Scientist: An isoleucine sits exposed on a target helix, a greasy spot among charged neighbours. The target is a DUF3253 domain-containing protein from a Planctomycetaceae bacterium, and the binder is a nanobody, numbered sequentially rather than by an antibody scheme.

Target: MQASDTLTPQLRDHCTQVLEAYLIRDAASRSASPDYSGWLDRITRMDGLTARDLTSAHGFLIAEGLLRFEITGRSVGLQYQVSTLGRDMLRKANATSEEDEPDARTDVEEPDTRSAA

Starting nanobody: QVQLVESGGGLVQAGGTLKLSCAASGSILRRYIMAWYRQAPGKQRELVASIFSNGGTDYADSVKGRFTISKDNAENTLYLRMNSLKPEDTAVYYCKAIRDGRRGAEEYWGQGTQVTVSS

Modelled complex:
């Protein structure tokens, strides 16, 4: 059986929203508790997404390594954390203006001319 | 650096309406995930409403149907319209902006604005 189309525009939007929701909740948990582990309970409900949408987004995110999971205690079940790769994906989504900017590497790698004296 | 300044808090009777604002400077809000949080005395800070980079929104169950998050990219301002306010909504309200930028994660909090709902 061939895998279904894995990244429709809708699934991409849902995956981005789910990743962003984990980032928001991570920030809330860090503010709220010094005992926060860095791991979050599964997001099971989001406005505008059905349970099936959430399941599909989690499945894609986990399979692509964009969202990490771990078993932390039996009473909690699986817990989740945005991976470095997931953060990179969000950075690429935010980088629409990056294609409008020149490559800053040529300026950043050279010493400041003020310091050459 | 983004700076966030909340305003619009105050004292209101139960059943009343308030509109909170969060003015941003230093960067354009369009590229950020934005959220409102609140913290009542002696309680943990809780997420109230979120607006994602694609414009989608999400609300805590306790405020759904009563609160509306929105942003005005031209004015660089995030809003929270609060209807049918209850004494349980009494808290300091904070706005937050998050994105992953070239230098890694960027997170900014506002200073907070007090909302007090009297019965």
């Amino acid at each position: 059986m061939q895998a279904s189309d894995t990244l429709t525009p809708q699934l991409r939007d849902h995956c981005t929203q789910v990743l962003e929701a984990y980032l928001i909740r991570d920030a809330a948990s860090r503010s709220a508790s010094p005992d926060y582990s860095g791991w979050l309970d599964r997001i099971t409900r989001m406005d505008g997404l059905t349970a099936r949408d959430l399941t599909s987004a989690h499945g894609f995110l986990i399979a692509e390594g964009l969202l990490r999971f771990e078993i932390t205690g039996r009473s909690v079940g699986l817990q989740y954390q945005v991976s470095t790769l997931g953060r990179d994906m969000l950075r690429k989504a935010n980088a629409t203006s990056e294609e409008d900017e020149p490559d800053a590497r040529t300026d950043v790698e050279e010493p400041d001319t003020r310091s050459a004296a | 650096q983004v700076q966030l300044v909340e305003s619009g808090g105050g004292l209101v009777q139960a059943g009343g309406t308030l509109k909170l604002s969060c003015a941003a400077s230093g960067s354009i809000l369009r590229r950020y995930i934005m959220a409102w949080y609140r913290q009542a005395p002696g309680k943990q800070r809780e997420l109230v409403a979120s607006i994602f980079s694609n414009g989608g929104t999400d609300y805590a169950d306790s405020v759904k149907g009563r609160f509306t998050i929105s942003k005005d990219n031209a004015e660089n301002t995030l809003y929270l319209r609060m209807n049918s306010l209850k004494p349980e909504d009494t808290a300091v309200y904070y706005c937050k902006a998050i994105r992953d930028g070239r230098r890694g994660a960027e997170e900014y909090w506002g200073q907070g604005t007090q909302v007090t709902v009297s019965s």

Colleague: That is the target's Ile24. Every structure and effect here is predicted, and nothing rests on binding measurements. Each mutant is compared with the parent sequence, the best design so far.

Scientist: Say whether I33L, in CDR1, raises binding.

Colleague: It does, by prediction. Leucine keeps isoleucine's packing on the target's Glu20 and Ile24 and adds Leu23, perhaps because it branches farther from the backbone. This becomes the parent sequence.

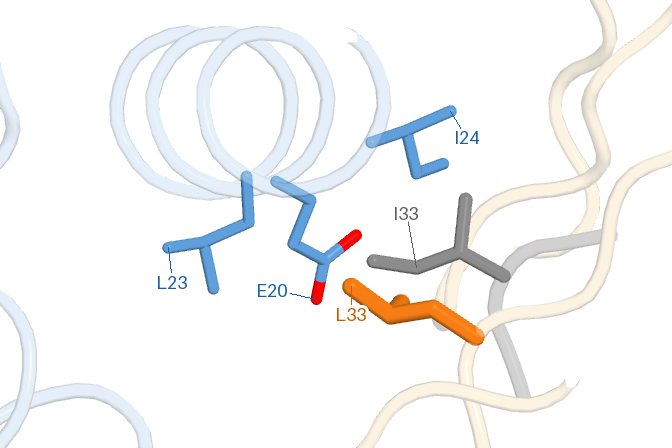
I33L beside target Glu20, Leu23 and Ile24, with the old side chain gray, the new one orange and target residues blue. In every panel, a dashed line is a polar contact in that particular model; some don't hold up in repeat predictions, and the text doesn't count them.

Scientist: Does D58R, in CDR2, weaken or strengthen binding?

Colleague: It weakens predicted binding greatly. Aspartate forms a salt bridge with the target's Arg25 and a hydrogen bond to its Asp47 backbone. With arginine, no reliable pose emerges, possibly because it repels Arg25.

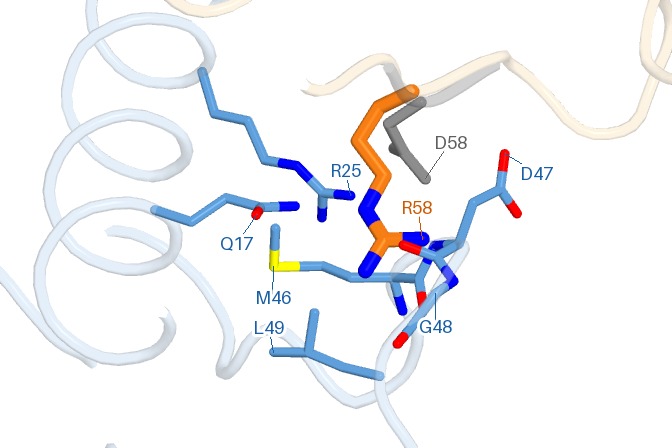
D58R overlaid on the parent's pose, near target Arg25, Met46 and Asp47.

Scientist: How would K96H with I98L, both in CDR3, change engagement?

Colleague: They strengthen modelled engagement, and both carry forward. Leu98 keeps the target's Ile24 and trades Ala27 for Leu23, while His96 only grazes Ala27, where lysine packs. Hydrophobic fit may improve, but this mutant cannot apportion credit.

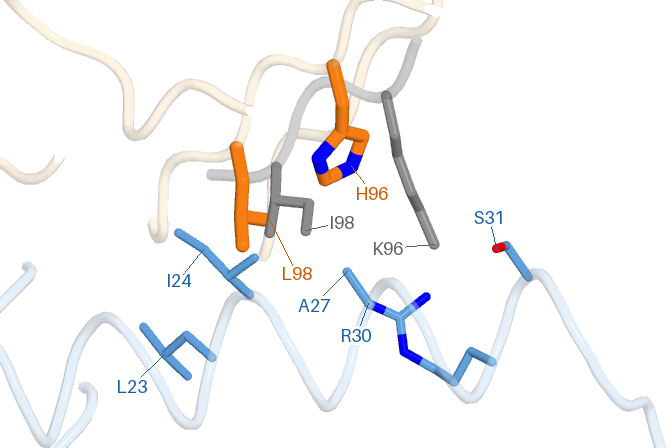
K96H and I98L near target Leu23, Ile24 and Ala27.

Scientist: Say whether A35Y with Y59Q raises binding.

Colleague: It doesn't; predicted binding falls steeply. In the parent, CDR1's Ala35 brushes the target's Ile24, and the backbone of CDR2's Tyr59 bonds to target Asp47. The mutant has no dependable pose. Tyrosine may crowd position 35, though either substitution could be responsible.

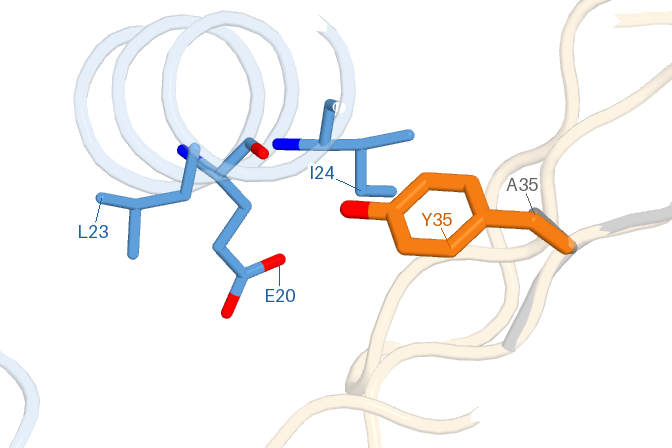
A35Y overlaid on the parent's pose, near target Glu20, Leu23 and Ile24.

Scientist: Does I28V in CDR1, with R103G in CDR3, weaken or strengthen binding?

Colleague: The pair is expected to weaken it greatly. Valine loses a faint touch on target Glu99, and position 103 has no lasting contact either way. The pose shifts, and binder Tyr37 loses its bond to the target's Ile24 backbone. Glycine might loosen the loop.

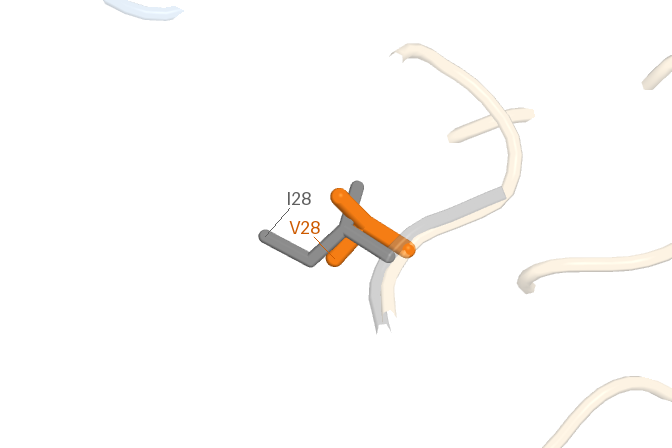
I28V with the parent overlaid on the new pose, and no target residue close enough to draw.

Scientist: How would R103T alone change engagement?

Colleague: It leaves predicted engagement about unchanged. Neither side chain steadily touches the target, so arginine seems dispensable here. The parent sequence stays.

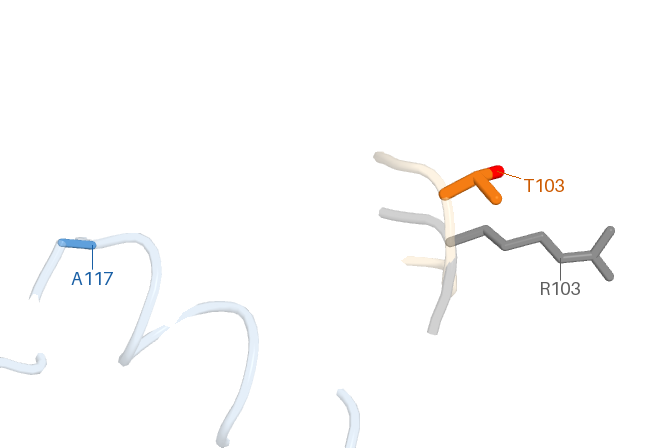
R103T with target Ala117.

Scientist: Say whether F52L in CDR2, with R102Q in CDR3, raises binding.

Colleague: It doesn't; modelled binding drops. Phenylalanine covers the target's Gln17, Glu20, Ala21 and Ile24, whereas the smaller leucine reaches only the first two. Gln102 also loses a light touch on target Arg91, so the cause is uncertain.

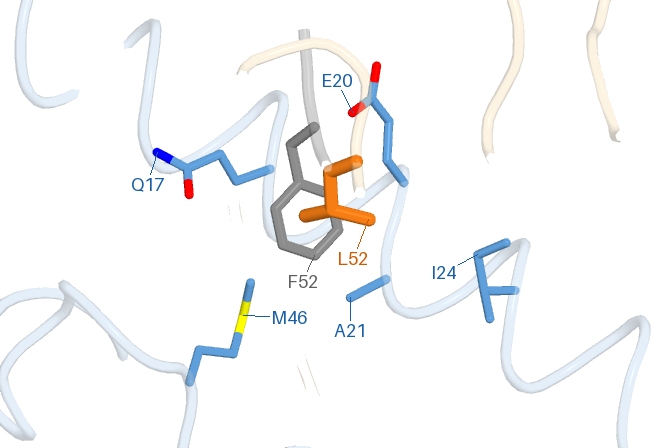
F52L near target Gln17, Glu20, Ala21 and Ile24.

Scientist: Does L33F, with T57H in CDR2, weaken or strengthen binding?

Colleague: They weaken it sharply in the prediction. Phe33 keeps leucine's partners, and His57 loses only a glancing contact with target Gln17. However, binder Leu98 leaves the target's Ile24, and binder Glu107 loses its salt bridge to target Arg30. The ring may crowd its neighbours.

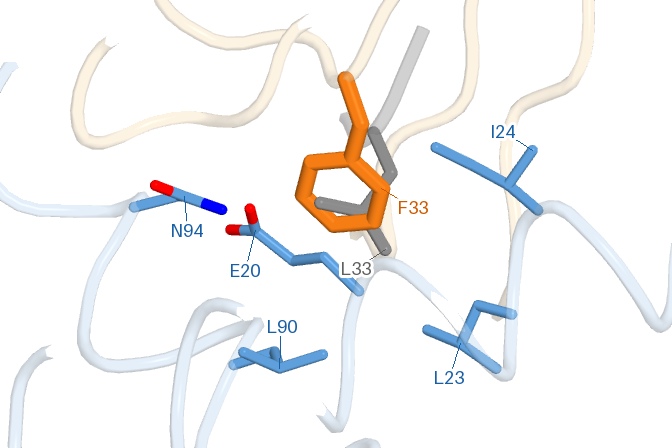
L33F near target Glu20, Leu23 and Ile24.

Scientist: How would L33M, with N54A in CDR2, change engagement?

Colleague: Computed engagement is far weaker. Methionine preserves leucine's contacts, but alanine cannot make asparagine's hydrogen bonds to target Asp13 and Gln17. That loss is a plausible but unproven cause.

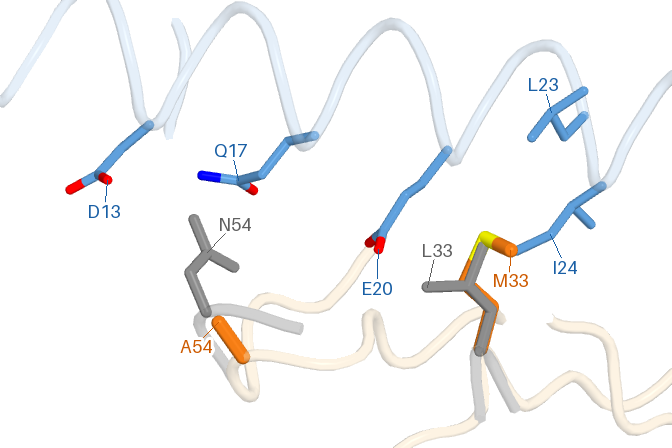
L33M and N54A near target Asp13, Gln17, Glu20, Leu23 and Ile24.

Scientist: Say whether D100E, in CDR3, raises binding.

Colleague: It doesn't; predicted binding is much lower. Aspartate forms salt bridges with the target's Arg87 and Arg91. Glutamate packs against both but bridges only Arg87, and the pose moves. The charge is identical, so length seems to matter.

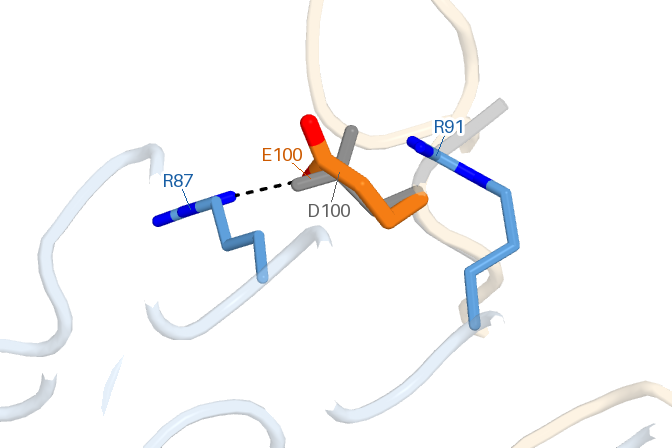
D100E near target Arg87 and Arg91, with the parent overlaid on the new pose.

Scientist: Does G56D in CDR2, with G101E in CDR3, weaken or strengthen binding?

Colleague: They weaken modelled binding severely. Asp56 gains a hydrogen bond to target Gln17 while binder Asn54 loses its own, and position 101 keeps its backbone bond to target Arg91. The pose shifts, perhaps because the loops need glycine's flexibility.

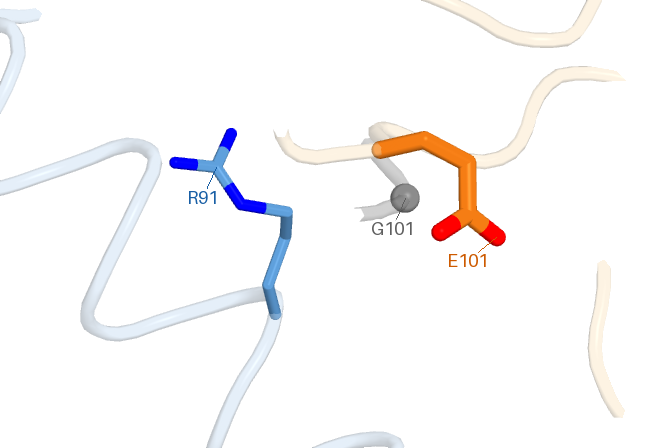
G101E beside target Arg91.

Scientist: How would R31K in CDR1, with T57R, change engagement?

Colleague: Expected engagement is about the same, so neither is kept. Lysine loses arginine's salt bridge to the target's Asp100, Arg57 merely skims target Asp47, and the pose shifts. That bridge appears expendable.

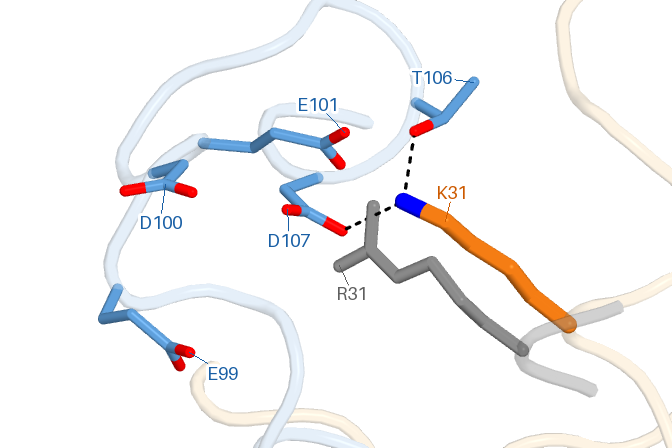
R31K near target Glu99, Asp100 and Glu101.

Scientist: Say whether R31S with F52L raises binding.

Colleague: It doesn't; predicted binding is flat, and the parent sequence stands. Serine drops that same bridge, and Leu52 again misses target Ala21 and Ile24. New bonds to target Ala28 and Asn94 may compensate. Losing the ring is evidently not always costly.

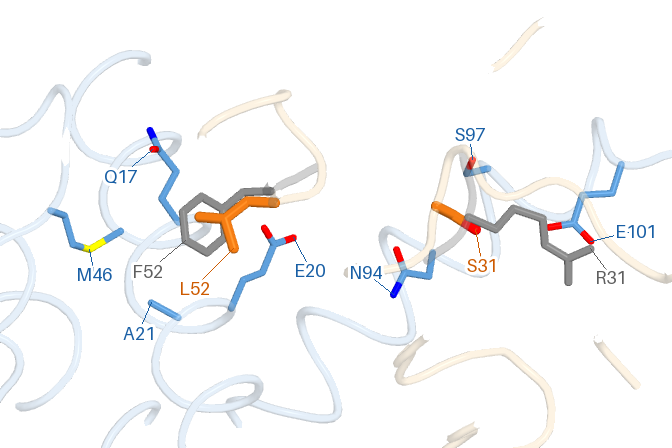
R31S and F52L near target Gln17, Glu20, Asn94, Ser97 and Glu101.

Scientist: Does N54Y with G101S weaken or strengthen binding?

Colleague: Computed binding weakens greatly. Tyrosine rests on target Gln17 without asparagine's hydrogen bonds, serine loses glycine's backbone bond to target Arg91, and the pose moves. Either loss could matter.

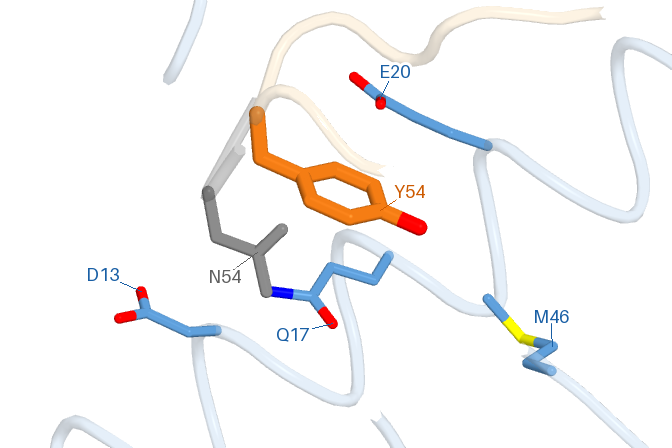
N54Y near target Asp13 and Gln17.

Scientist: How would L33F, with S53H in CDR2, change engagement?

Colleague: It is predicted to be far weaker. Phe33 again keeps leucine's contacts. His53 retains the backbone bond to target Glu20 but swaps serine's side-chain bond there for one to Asn94, and binder Asn54 loses its bond to target Gln17. The added bulk may disturb this polar network.

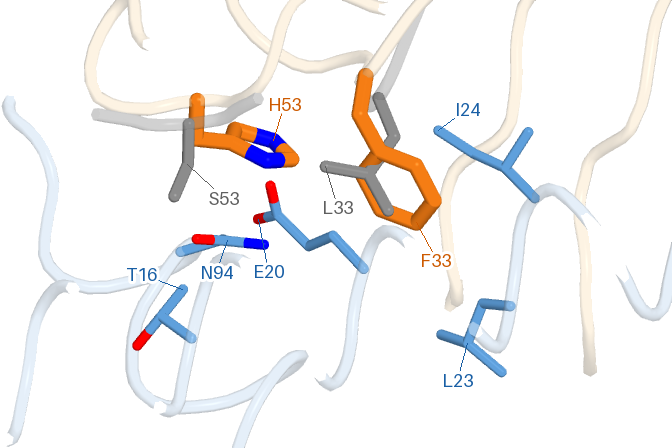
L33F and S53H near target Glu20, Leu23, Ile24 and Asn94.

Scientist: Say whether L98I raises binding.

Colleague: It doesn't; it lowers predicted binding drastically. Leucine packs against target Leu23 and Ile24, while isoleucine yields no trustworthy pose. Branching near the backbone may fit poorly among these particular neighbours.

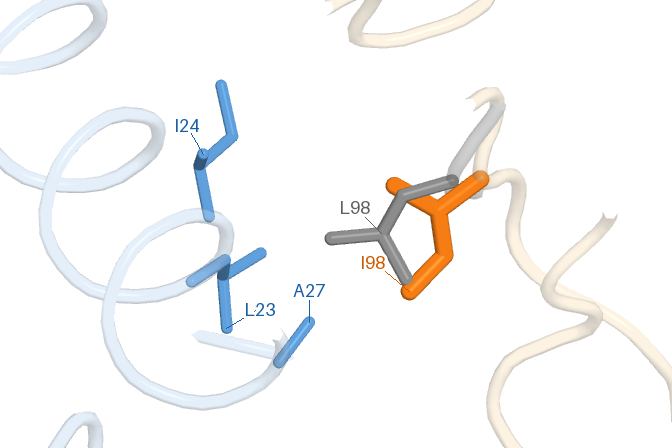
L98I overlaid on the parent's pose, near target Leu23, Ile24 and Ala27.

Scientist: Does L98I, with E107D in CDR3, weaken or strengthen binding?

Colleague: Together they strengthen modelled binding and become the parent sequence. Ile98 packs on target Ile24 and Ala27, and Asp107 gives up glutamate's salt bridge with target Arg30 to rest on Ala27. Only position 107 differs from the previous mutant, so the shorter acid apparently accommodates isoleucine.

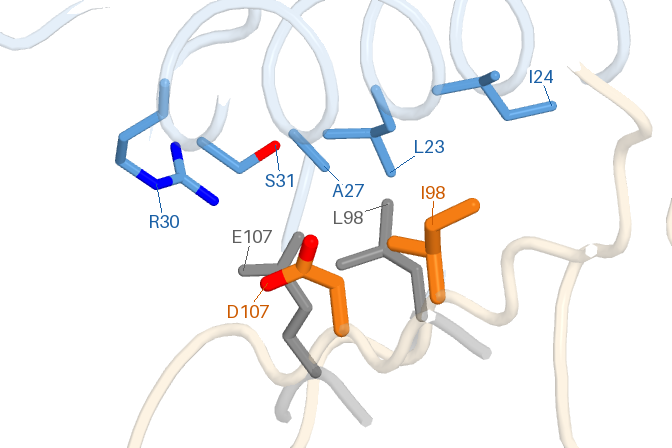
L98I and E107D near target Ile24, Ala27 and Arg30.

Scientist: How would F52Y with D107E change engagement?

Colleague: Predicted engagement weakens greatly, with no credible pose. The parent's Phe52 now also covers target Met46, and a hydroxyl may suit that spot poorly. But replacing Asp107, which rests on target Ala27, also restores the unfavorable pairing of Ile98 and Glu107.

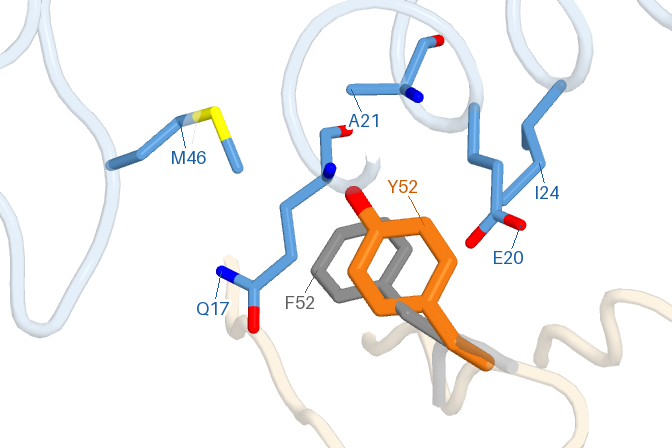
F52Y overlaid on the parent's pose, near target Ala21, Ile24 and Met46.

Scientist: Say whether L33I with D107E raises binding.

Colleague: It doesn't; expected binding falls a long way. Ile33 loses target Leu23. Glu107 gains a bond to target Ser31, but binder His96 leaves target Ala27. Both substitutions undo earlier changes, and both may contribute.

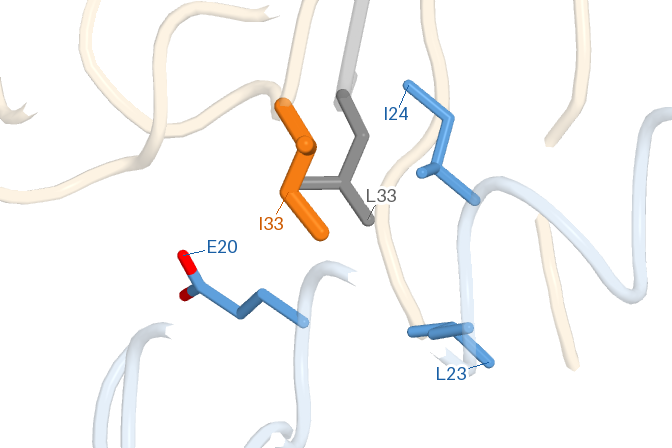
L33I near target Glu20, Leu23 and Ile24.

Scientist: Which design is best overall?

Colleague: The one carrying I33L, K96H and E107D, with position 98 back at isoleucine. It is predicted to bind far better than the start, with a confidently modelled interface.

Its sequence: QVQLVESGGGLVQAGGTLKLSCAASGSILRRYLMAWYRQAPGKQRELVASIFSNGGTDYADSVKGRFTISKDNAENTLYLRMNSLKPEDTAVYYCHAIRDGRRGAEDYWGQGTQVTVSS

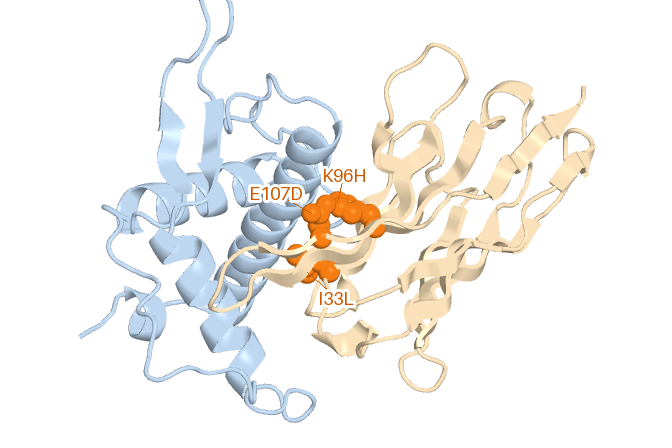
The final complex, with the target pale blue, the binder pale orange and side chains that differ from the start as orange spheres.

Scientist: What does this target want from a binder?

Colleague: The predictions favor a close hydrophobic fit around its Leu23, Ile24 and Ala27, supplied by binder Leu33, Phe52 and Ile98, the last paired with the short Asp107. Around that, they favor small polar residues, binder Ser53 and Asn54, for target Glu20 and Gln17. They also favor aspartates, at binder position 58 by the target's Asp47 loop and at 100 between its Arg87 and Arg91.

They disfavor arginine at binder position 58, glutamate at 100, and Glu107 alongside His96 and Ile98. Aromatics at 33 or 35 and replacements for Gly56 or Gly101 also look risky, though those appear only in double mutants.